Interface edits in a minibinder against a TIGR01244 family phosphatase

The target was a TIGR01244 family phosphatase from Gammaproteobacteria.

Target sequence: MDIRKLDDTLSVSPQVTPADVEQIAKAGFRTLISNRPEGEGADQPATDELADAARKHGLDWVYMPVAPGNITDADIANFRQFLESAAGPALAFCRTGTRCTKLWAFSNAQRGDIDALLRTAGAAGYDLTDQRERMVGLANTR

Starting binder sequence: DEELKRRAEEIARLSKPEYESKNRWRYRAIYRGKRVILLILRAGNEIPIFLREDGIWHYASFEIQ

Predicted complex (target, then binder):
Amino acid sequence: MDIRKLDDTLSVSPQVTPADVEQIAKAGFRTLISNRPEGEGADQPATDELADAARKHGLDWVYMPVAPGNITDADIANFRQFLESAAGPALAFCRTGTRCTKLWAFSNAQRGDIDALLRTAGAAGYDLTDQRERMVGLANTR
Amino acid sequence: DEELKRRAEEIARLSKPEYESKNRWRYRAIYRGKRVILLILRAGNEIPIFLREDGIWHYASFEIQ
Repeated sequence: MDIRKLDDTLSVSPQVTPADVEQIAKAGFRTLISNRPEGEGADQPATDELADAARKHGLDWVYMPVAPGNITDADIANFRQFLESAAGPALAFCRTGTRCTKLWAFSNAQRGDIDALLRTAGAAGYDLTDQRERMVGLANTR
Repeated sequence: DEELKRRAEEIARLSKPEYESKNRWRYRAIYRGKRVILLILRAGNEIPIFLREDGIWHYASFEIQ
């Protein structure tokens, strides 16, 4: 289990397993978010199995899939606004954690310091420097 | 998806939002004997709906005509 903190409300991870969910709950997370579309990988755990494990351990669960290589403005807005209502802290996962981290960075670009967001993502192991132009664009579209 | 929309409309009709802004409505209610949280958003041309029941957030998005 490889949890990578981004801020006080959100951490990200590569794909988690049903066996990981107990440890996620014990770590103090309250919401588990999948950004990974069902059936994306041959060895991917079933979404229903993860949802059942989350419920068993008292975690809220949400399936909010985002396509690899095509994160839309709607994806960003929905992720941002859901997190504002979710019981925190939340753990989001996809295949590697990259999509989840992009969603976080894009969600914060309108109100945040883009260089700081990129540094935080980099410290967590996610090099998002090629996304700077999009983040600048998001910051300018208030 | 149509079932989520029907549930959301029914909950919104039978209760008052605990939170309301220009693009976001949140309801906390008892629906069919269960505590639920309903989040309705306005995101451009879409209305995303999240409904929490028994720790599961059901999610779908609907286009505005």

All structures and outcomes described here were computed, and none reflects an experimental measurement of binding.

The first mutant carried R24D, on the binder's second strand, where Arg24 formed a salt bridge with target Glu84 and a hydrogen bond to target Ser85. The edit was predicted to impair binding severely, and the starting design remained the parent sequence. No reliable complex could be modelled. Aspartate reverses the charge next to target Glu84, so repulsion is a likely cause.

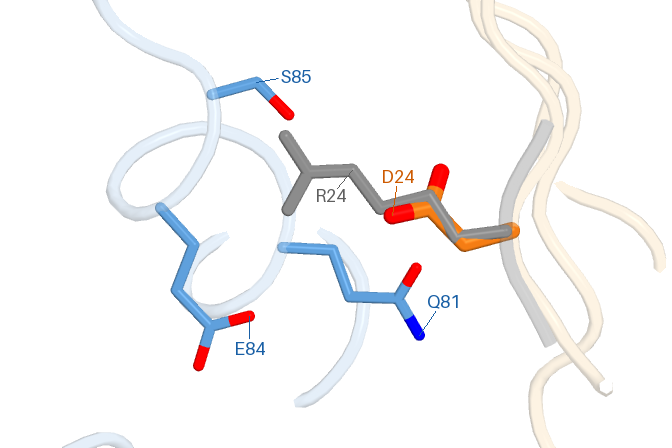
R24D is shown with target Gln81, Glu84 and Ser85, with the old side chain in gray, the new one in orange and target residues in blue. Throughout, dashed lines are the polar contacts of just the one model drawn; the text follows the consensus of the predictions, so the two can differ.

P48Q replaced a proline on the binder's fourth strand that rested against target Asn78. This mutant came out far behind in the prediction and was dropped. Its placement on the target was uncertain, but the longer glutamine may have been hard to accommodate against the helix bearing Asn78.

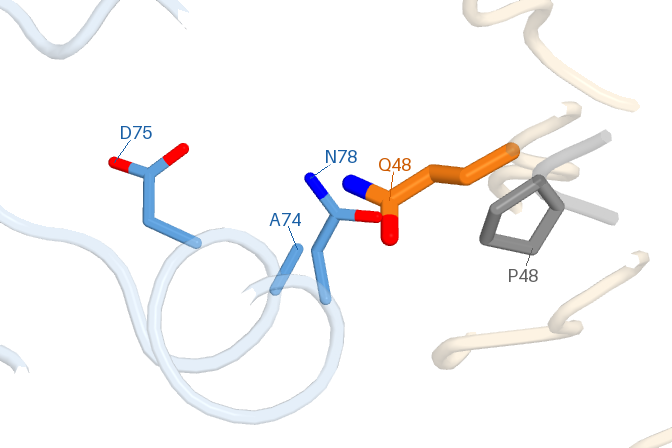
P48Q is shown with target Ala74, Asp75 and Asn78.

On the binder's third strand, L41D changed a leucine that packed against target Gln81. The edit was predicted to be strongly deleterious and was not kept. No dependable binding mode emerged. Aspartate probably removed a useful nonpolar surface and put a charge where shedding water would be costly.

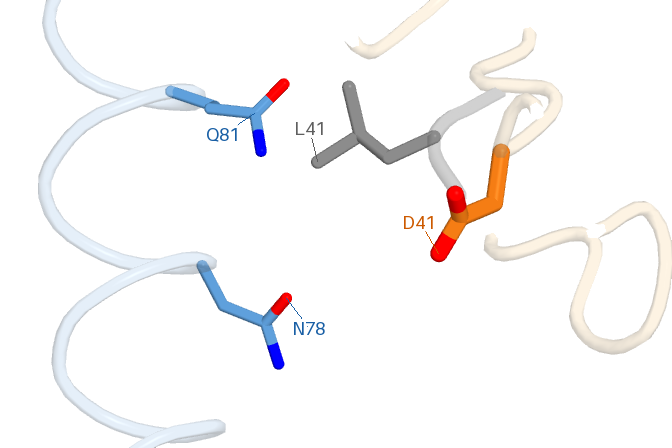
L41D is superimposed on the pose of the parent sequence, with target Asn78 and Gln81.

R24E placed glutamate at the binder position where arginine engaged target Glu84 and Ser85. Predicted binding was greatly impaired, and the parent sequence stood. As with aspartate, the complex could not be modelled with confidence. The extra methylene offered no rescue, which suggests that the difficulty lay in the negative charge more than in side-chain length.

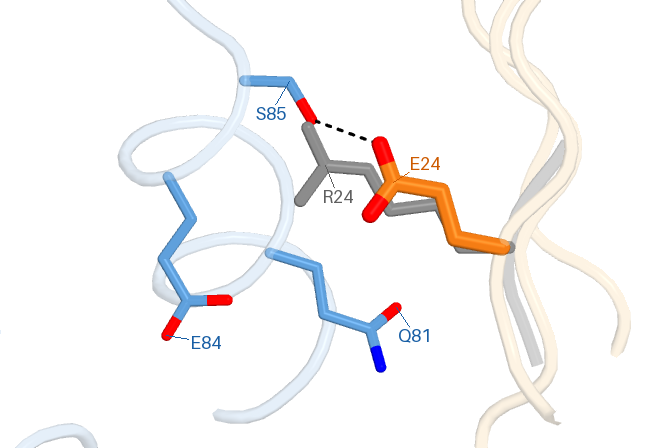
R24E is shown with target Gln81, Glu84 and Ser85.

A43H enlarged a third-strand binder residue that only grazed target Asn78. It was predicted to improve binding, and the mutant became the parent sequence. His43 packed against target Asp73 and Ala74. In addition, binder Arg24 gained a hydrogen bond to target Gln81, and binder Leu41 came against target Asn78. The imidazole ring probably helped by covering a part of the target helix beyond the reach of alanine.

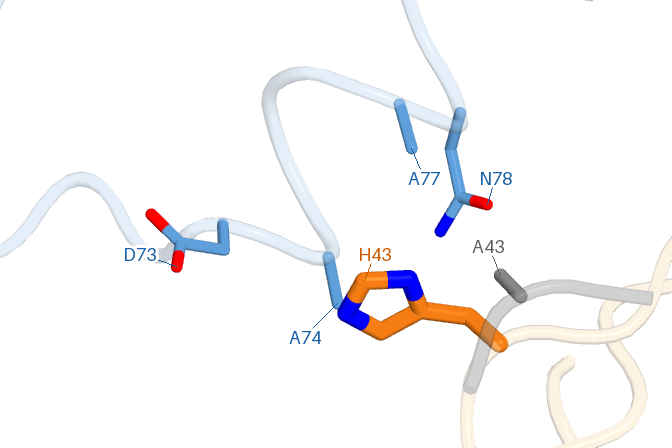
A43H is shown with target Asp73, Ala74, Ala77 and Asn78.

L41V shortened the binder leucine that now touched target Asn78 and Gln81. The edit was predicted to be neutral and was not adopted. Val41 kept only the Gln81 contact, while binder Tyr59 gained packing against target Asn78. Binder Arg26 lost a hydrogen bond to target Ser85, and binder Phe50 lost contact with target Val62. A smaller nonpolar side chain appeared sufficient here.

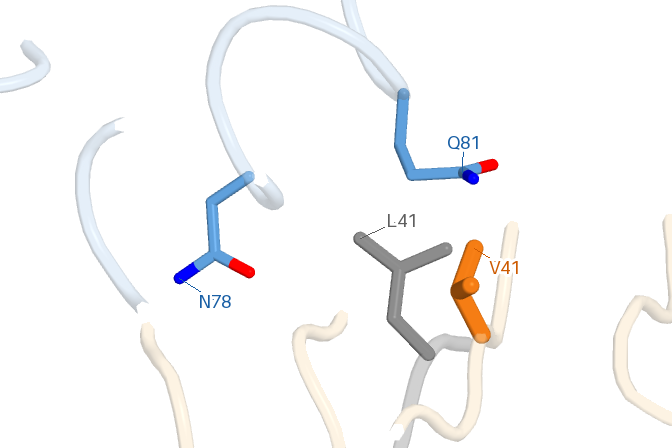
L41V is shown with target Asn78 and Gln81.

R52M+Y59F altered the binder's fourth and fifth strands. Arg52 had packed against target Asp60 and formed a salt bridge with it, while Tyr59 had lain on target Met64 and hydrogen-bonded to target Asn78. The pair came out far behind in the prediction and was discarded. No trustworthy pose was obtained. Each edit removed a polar group suited to its target partner, but their effects could not be separated.

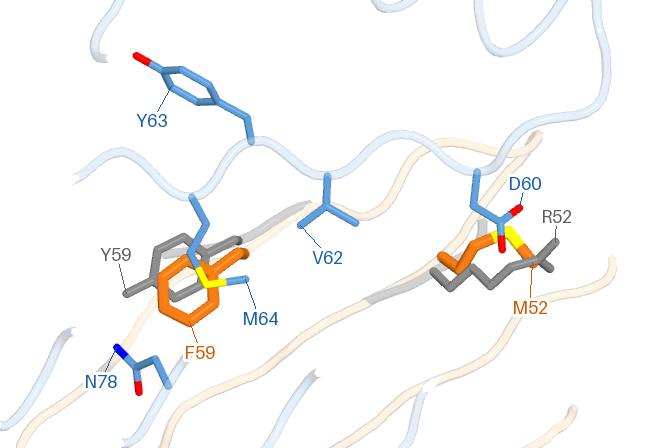
R52M+Y59F is shown with target Asp60, Val62, Tyr63, Met64 and Asn78.

N23D changed a binder loop asparagine that had no persistent contact with the target. Predicted binding was essentially unchanged, and the parent sequence was retained. Asp23 also stayed clear of the target, which probably explains why a negative charge was tolerated immediately beside binder position 24.

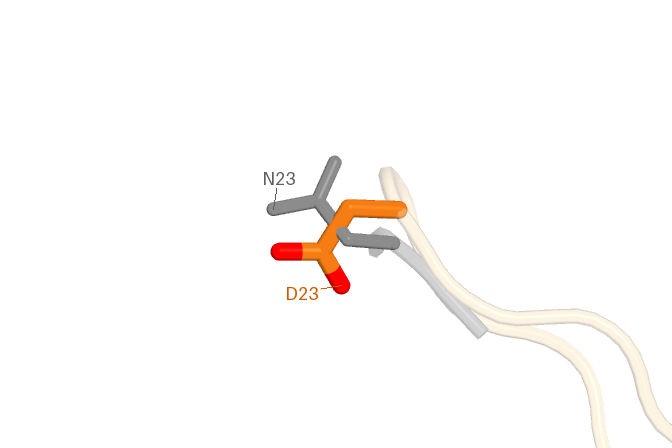
N23D is shown, with no target residue near enough to draw.

R24D+R52L replaced two binder arginines. Arg24 had contacted target Gln81, Glu84 and Ser85, and Arg52 had paired with target Asp60. The combination was predicted to be highly deleterious and was set aside. The binder had no well-defined position on the target. Because R24D alone had been similarly damaging in the starting design, this mutant said little about leucine at position 52.

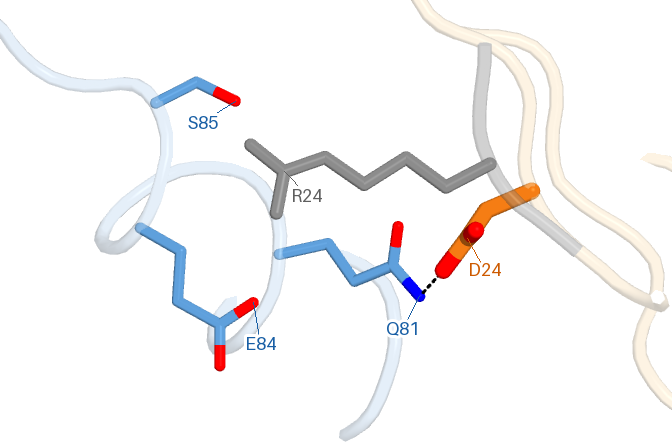
The R24D edit is shown with target Gln81, Glu84 and Ser85.

P48G removed the binder proline ring that lay against target Asn78. The mutant came out far ahead in the prediction and became the parent sequence, with His43 retained. Gly48 made only marginal contact with that asparagine, but packing was gained between binder Leu39 and target Ser85, binder Glu46 and target Ala74, and binder Tyr59 and target Asn78. The hydrogen bond from binder Arg26 to target Ser85 was lost. Removing the ring may have let the sheet settle against the target helix, and may also have relieved the backbone constraint that proline imposes on a strand.

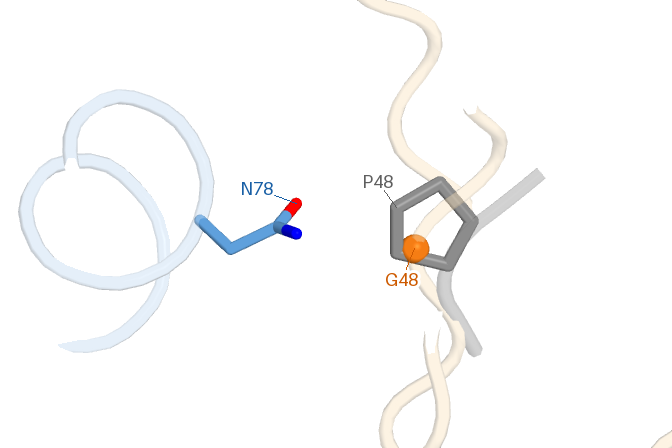
P48G is shown with target Asn78.

F50S exchanged a phenylalanine on the binder's fourth strand that packed among target Val62, Met64, Asn78 and Phe82. A large impairment of binding was predicted, so Phe50 was kept. Ser50 only brushed target Met64. Binder Arg26 recovered its hydrogen bond to target Ser85 and binder Leu39 reached target Phe82, but these gains apparently could not replace an aromatic ring covering a largely hydrophobic patch.

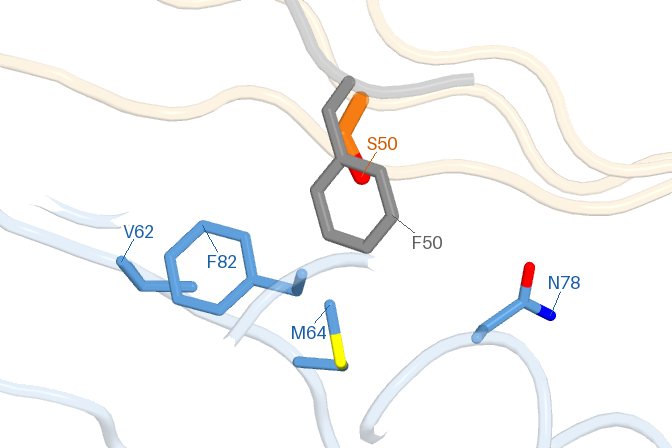
F50S is shown with target Val62, Met64, Asn78 and Phe82.

L41D+E46Y changed binder Leu41, which touched target Asn78 and Gln81, and binder Glu46, which touched target Ala74 from the fourth strand. Together the edits were predicted to impair binding sharply, and neither was carried forward. The modelled arrangement was too uncertain to assign contacts. Asp41 could account for the result, given its earlier behavior alone, so the effect of Tyr46 remained unknown.

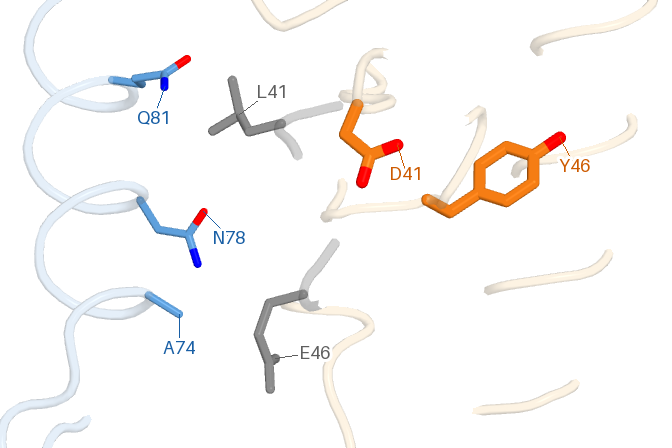
L41D+E46Y is overlaid on the pose of the parent sequence, with target Ala74, Asn78 and Gln81.

R24M+L41V edited two binder residues that packed against target Gln81. Arg24 also hydrogen-bonded to that glutamine and formed a salt bridge with target Glu84, while Leu41 also touched target Asn78. The pair was predicted to be beneficial, and both edits entered the parent sequence. Met24 kept the packing on Gln81 without the polar interactions, and Val41 contacted target Ala77 and Gln81. Binder Arg26 regained its hydrogen bond to target Ser85, and binder Ile56 gained contact with target Arg55. The Glu84 salt bridge was therefore dispensable in this setting, and nonpolar packing may suit this face of the helix. L41V had been neutral in an earlier background, but R24M was never tried alone, so the gain could be assigned only to the pair.

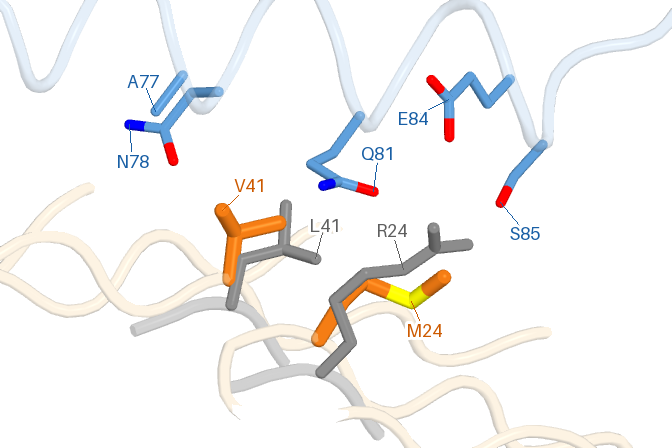
R24M+L41V is shown with target Ala77, Asn78, Gln81, Glu84 and Ser85.

W57L replaced a tryptophan on the binder's fifth strand. It had packed against target Asp60, Trp61, Val62 and Phe82, hydrogen-bonded to Asp60, and paired backbone to backbone with Trp61. In the prediction the mutant fell far behind the parent sequence, which was kept. No convincing complex was found. Leucine can make the same backbone hydrogen bonds, so the loss of the broad indole side chain is the more likely explanation.

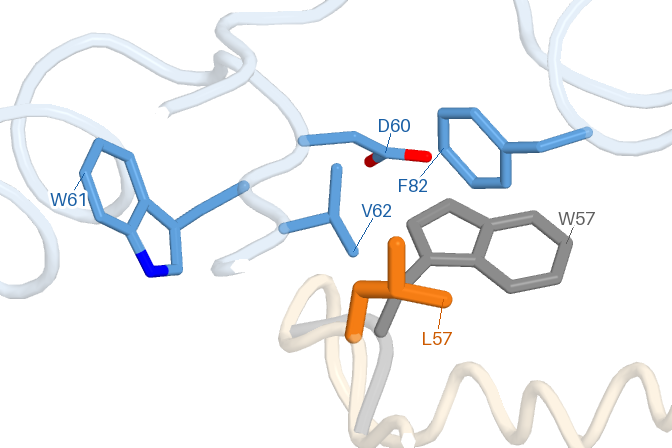
W57L is superimposed on the pose of the parent sequence, with target Asp60, Trp61, Val62 and Phe82.

In the binder's first helix, L14I changed a leucine with no stable target contact. The edit was predicted to be neutral and was not retained. Ile14 likewise made no lasting contact, consistent with a conservative exchange away from the interface.

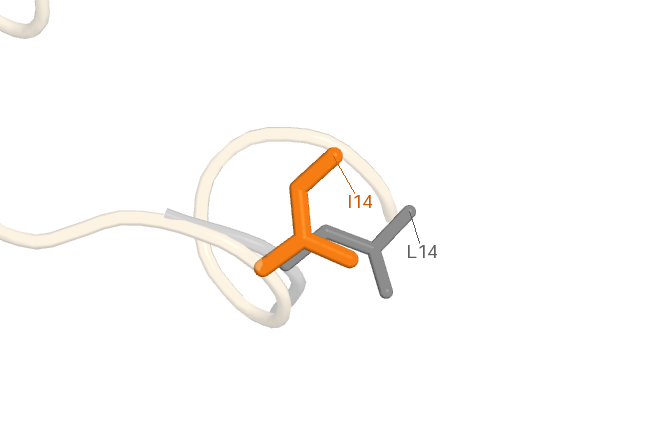
L14I is shown, with no target residue close enough to include.

R52Y put an aromatic ring in place of the binder arginine that packed and formed a salt bridge with target Asp60. The mutant came out about level in the prediction, and Arg52 stayed. Tyr52 packed against Asp60 and hydrogen-bonded to it, while binder Trp57 lost its contacts with that aspartate and binder Ile56 lost its packing on target Trp61. A positive charge thus seemed unnecessary, perhaps because tyrosine could also donate a hydrogen bond to the carboxylate.

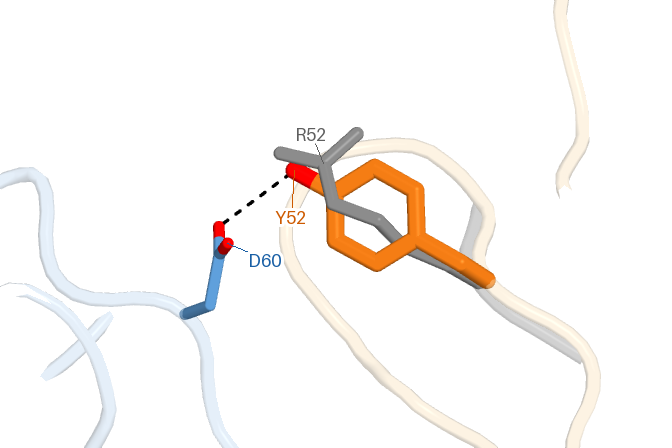
R52Y is shown with target Asp60.

V41T introduced a hydroxyl at the binder valine that sat against target Ala77 and Gln81. It was predicted to impair binding, and valine was retained. Thr41 kept the Gln81 contact and hydrogen-bonded to target Asn78, but no longer packed on Ala77. Contacts of binder Phe50 with target Val62 and binder Ile56 with target Arg55 also disappeared. Since threonine and valine are similar in shape, the result suggests that nonpolar character mattered more here than an added hydrogen bond.

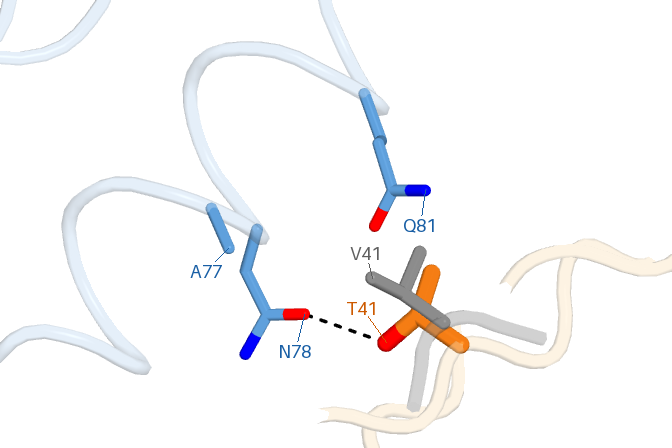
V41T is shown with target Ala77, Asn78 and Gln81.

G48H added a side chain where the binder glycine scarcely reached target Asn78. The edit was predicted to be strongly deleterious and was rejected. His48 packed against Asn78 and hydrogen-bonded to it, yet binder Glu46 lost its packing on target Ala74, as did binder Tyr59 on target Met64 and Asn78. Bulk at this position probably held the sheet away from the target, an interpretation that also fits the glutamine and glycine results.

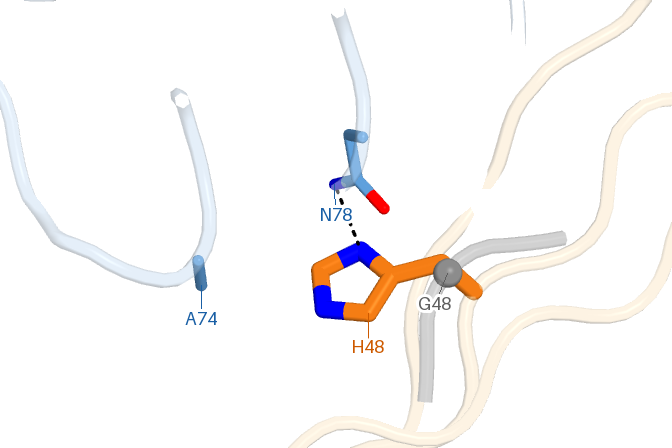
G48H is shown with target Ala74 and Asn78.

N23D+R28V combined edits in a binder loop and the second strand, where neither original residue touched the target consistently. No appreciable change in binding was predicted, and the parent sequence stood. Asp23 and Val28 also remained outside the interface. Binder Ile56 lost its contact with target Arg55, a shift that the contacts at the edited positions did not explain.

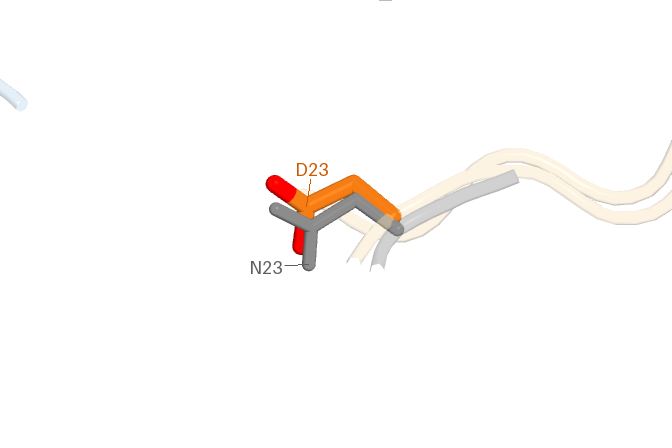
The N23D edit is shown, with no target residue within drawing range.

The best design overall carried R24M+L41V+A43H+P48G. It came out far ahead of the starting design in the prediction, and its interface was modelled with confidence.

Final binder sequence: DEELKRRAEEIARLSKPEYESKNMWRYRAIYRGKRVILLIVRHGNEIGIFLREDGIWHYASFEIQ

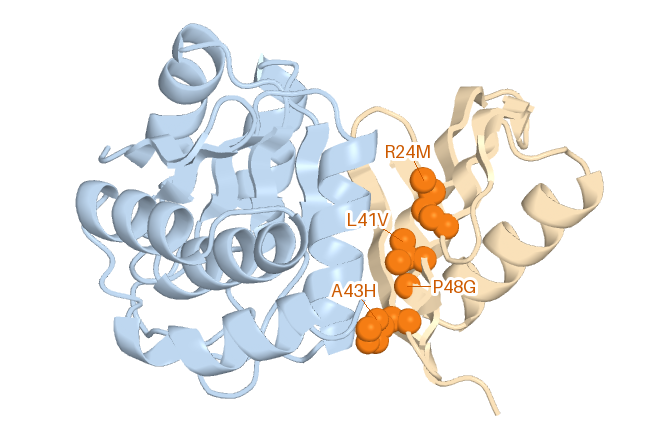
The whole final complex is shown with the target in pale blue, the binder in pale orange and the side chains that differ from the start as orange spheres.

The predictions favored a binder sheet spanning the target strand around Trp61 and the target helix from Asp73 to Ser85. Binder Gly55 and Trp57 made backbone hydrogen bonds with target Trp61, and binder Ile56 packed alongside. Large aromatic residues were preferred at binder positions 50 and 57, which together covered target Val62, Met64 and Phe82. Binder position 52 accepted arginine or tyrosine as a polar partner for target Asp60. Binder Tyr59 contacted target Met64 and Asn78, although its contribution was never isolated.

Along the target helix, the predictions favored a binder with glycine at position 48, histidine over alanine at 43, and a nonpolar valine or leucine at 41, with methionine at 24 favored in combination with Val41. They disfavored acidic residues at binder position 24, polar or charged residues at 41, bulky residues at 48, and smaller replacements for the rings at 50 and 57. New hydrogen bonds to target Asn78 did not improve predicted binding when the surrounding packing was lost.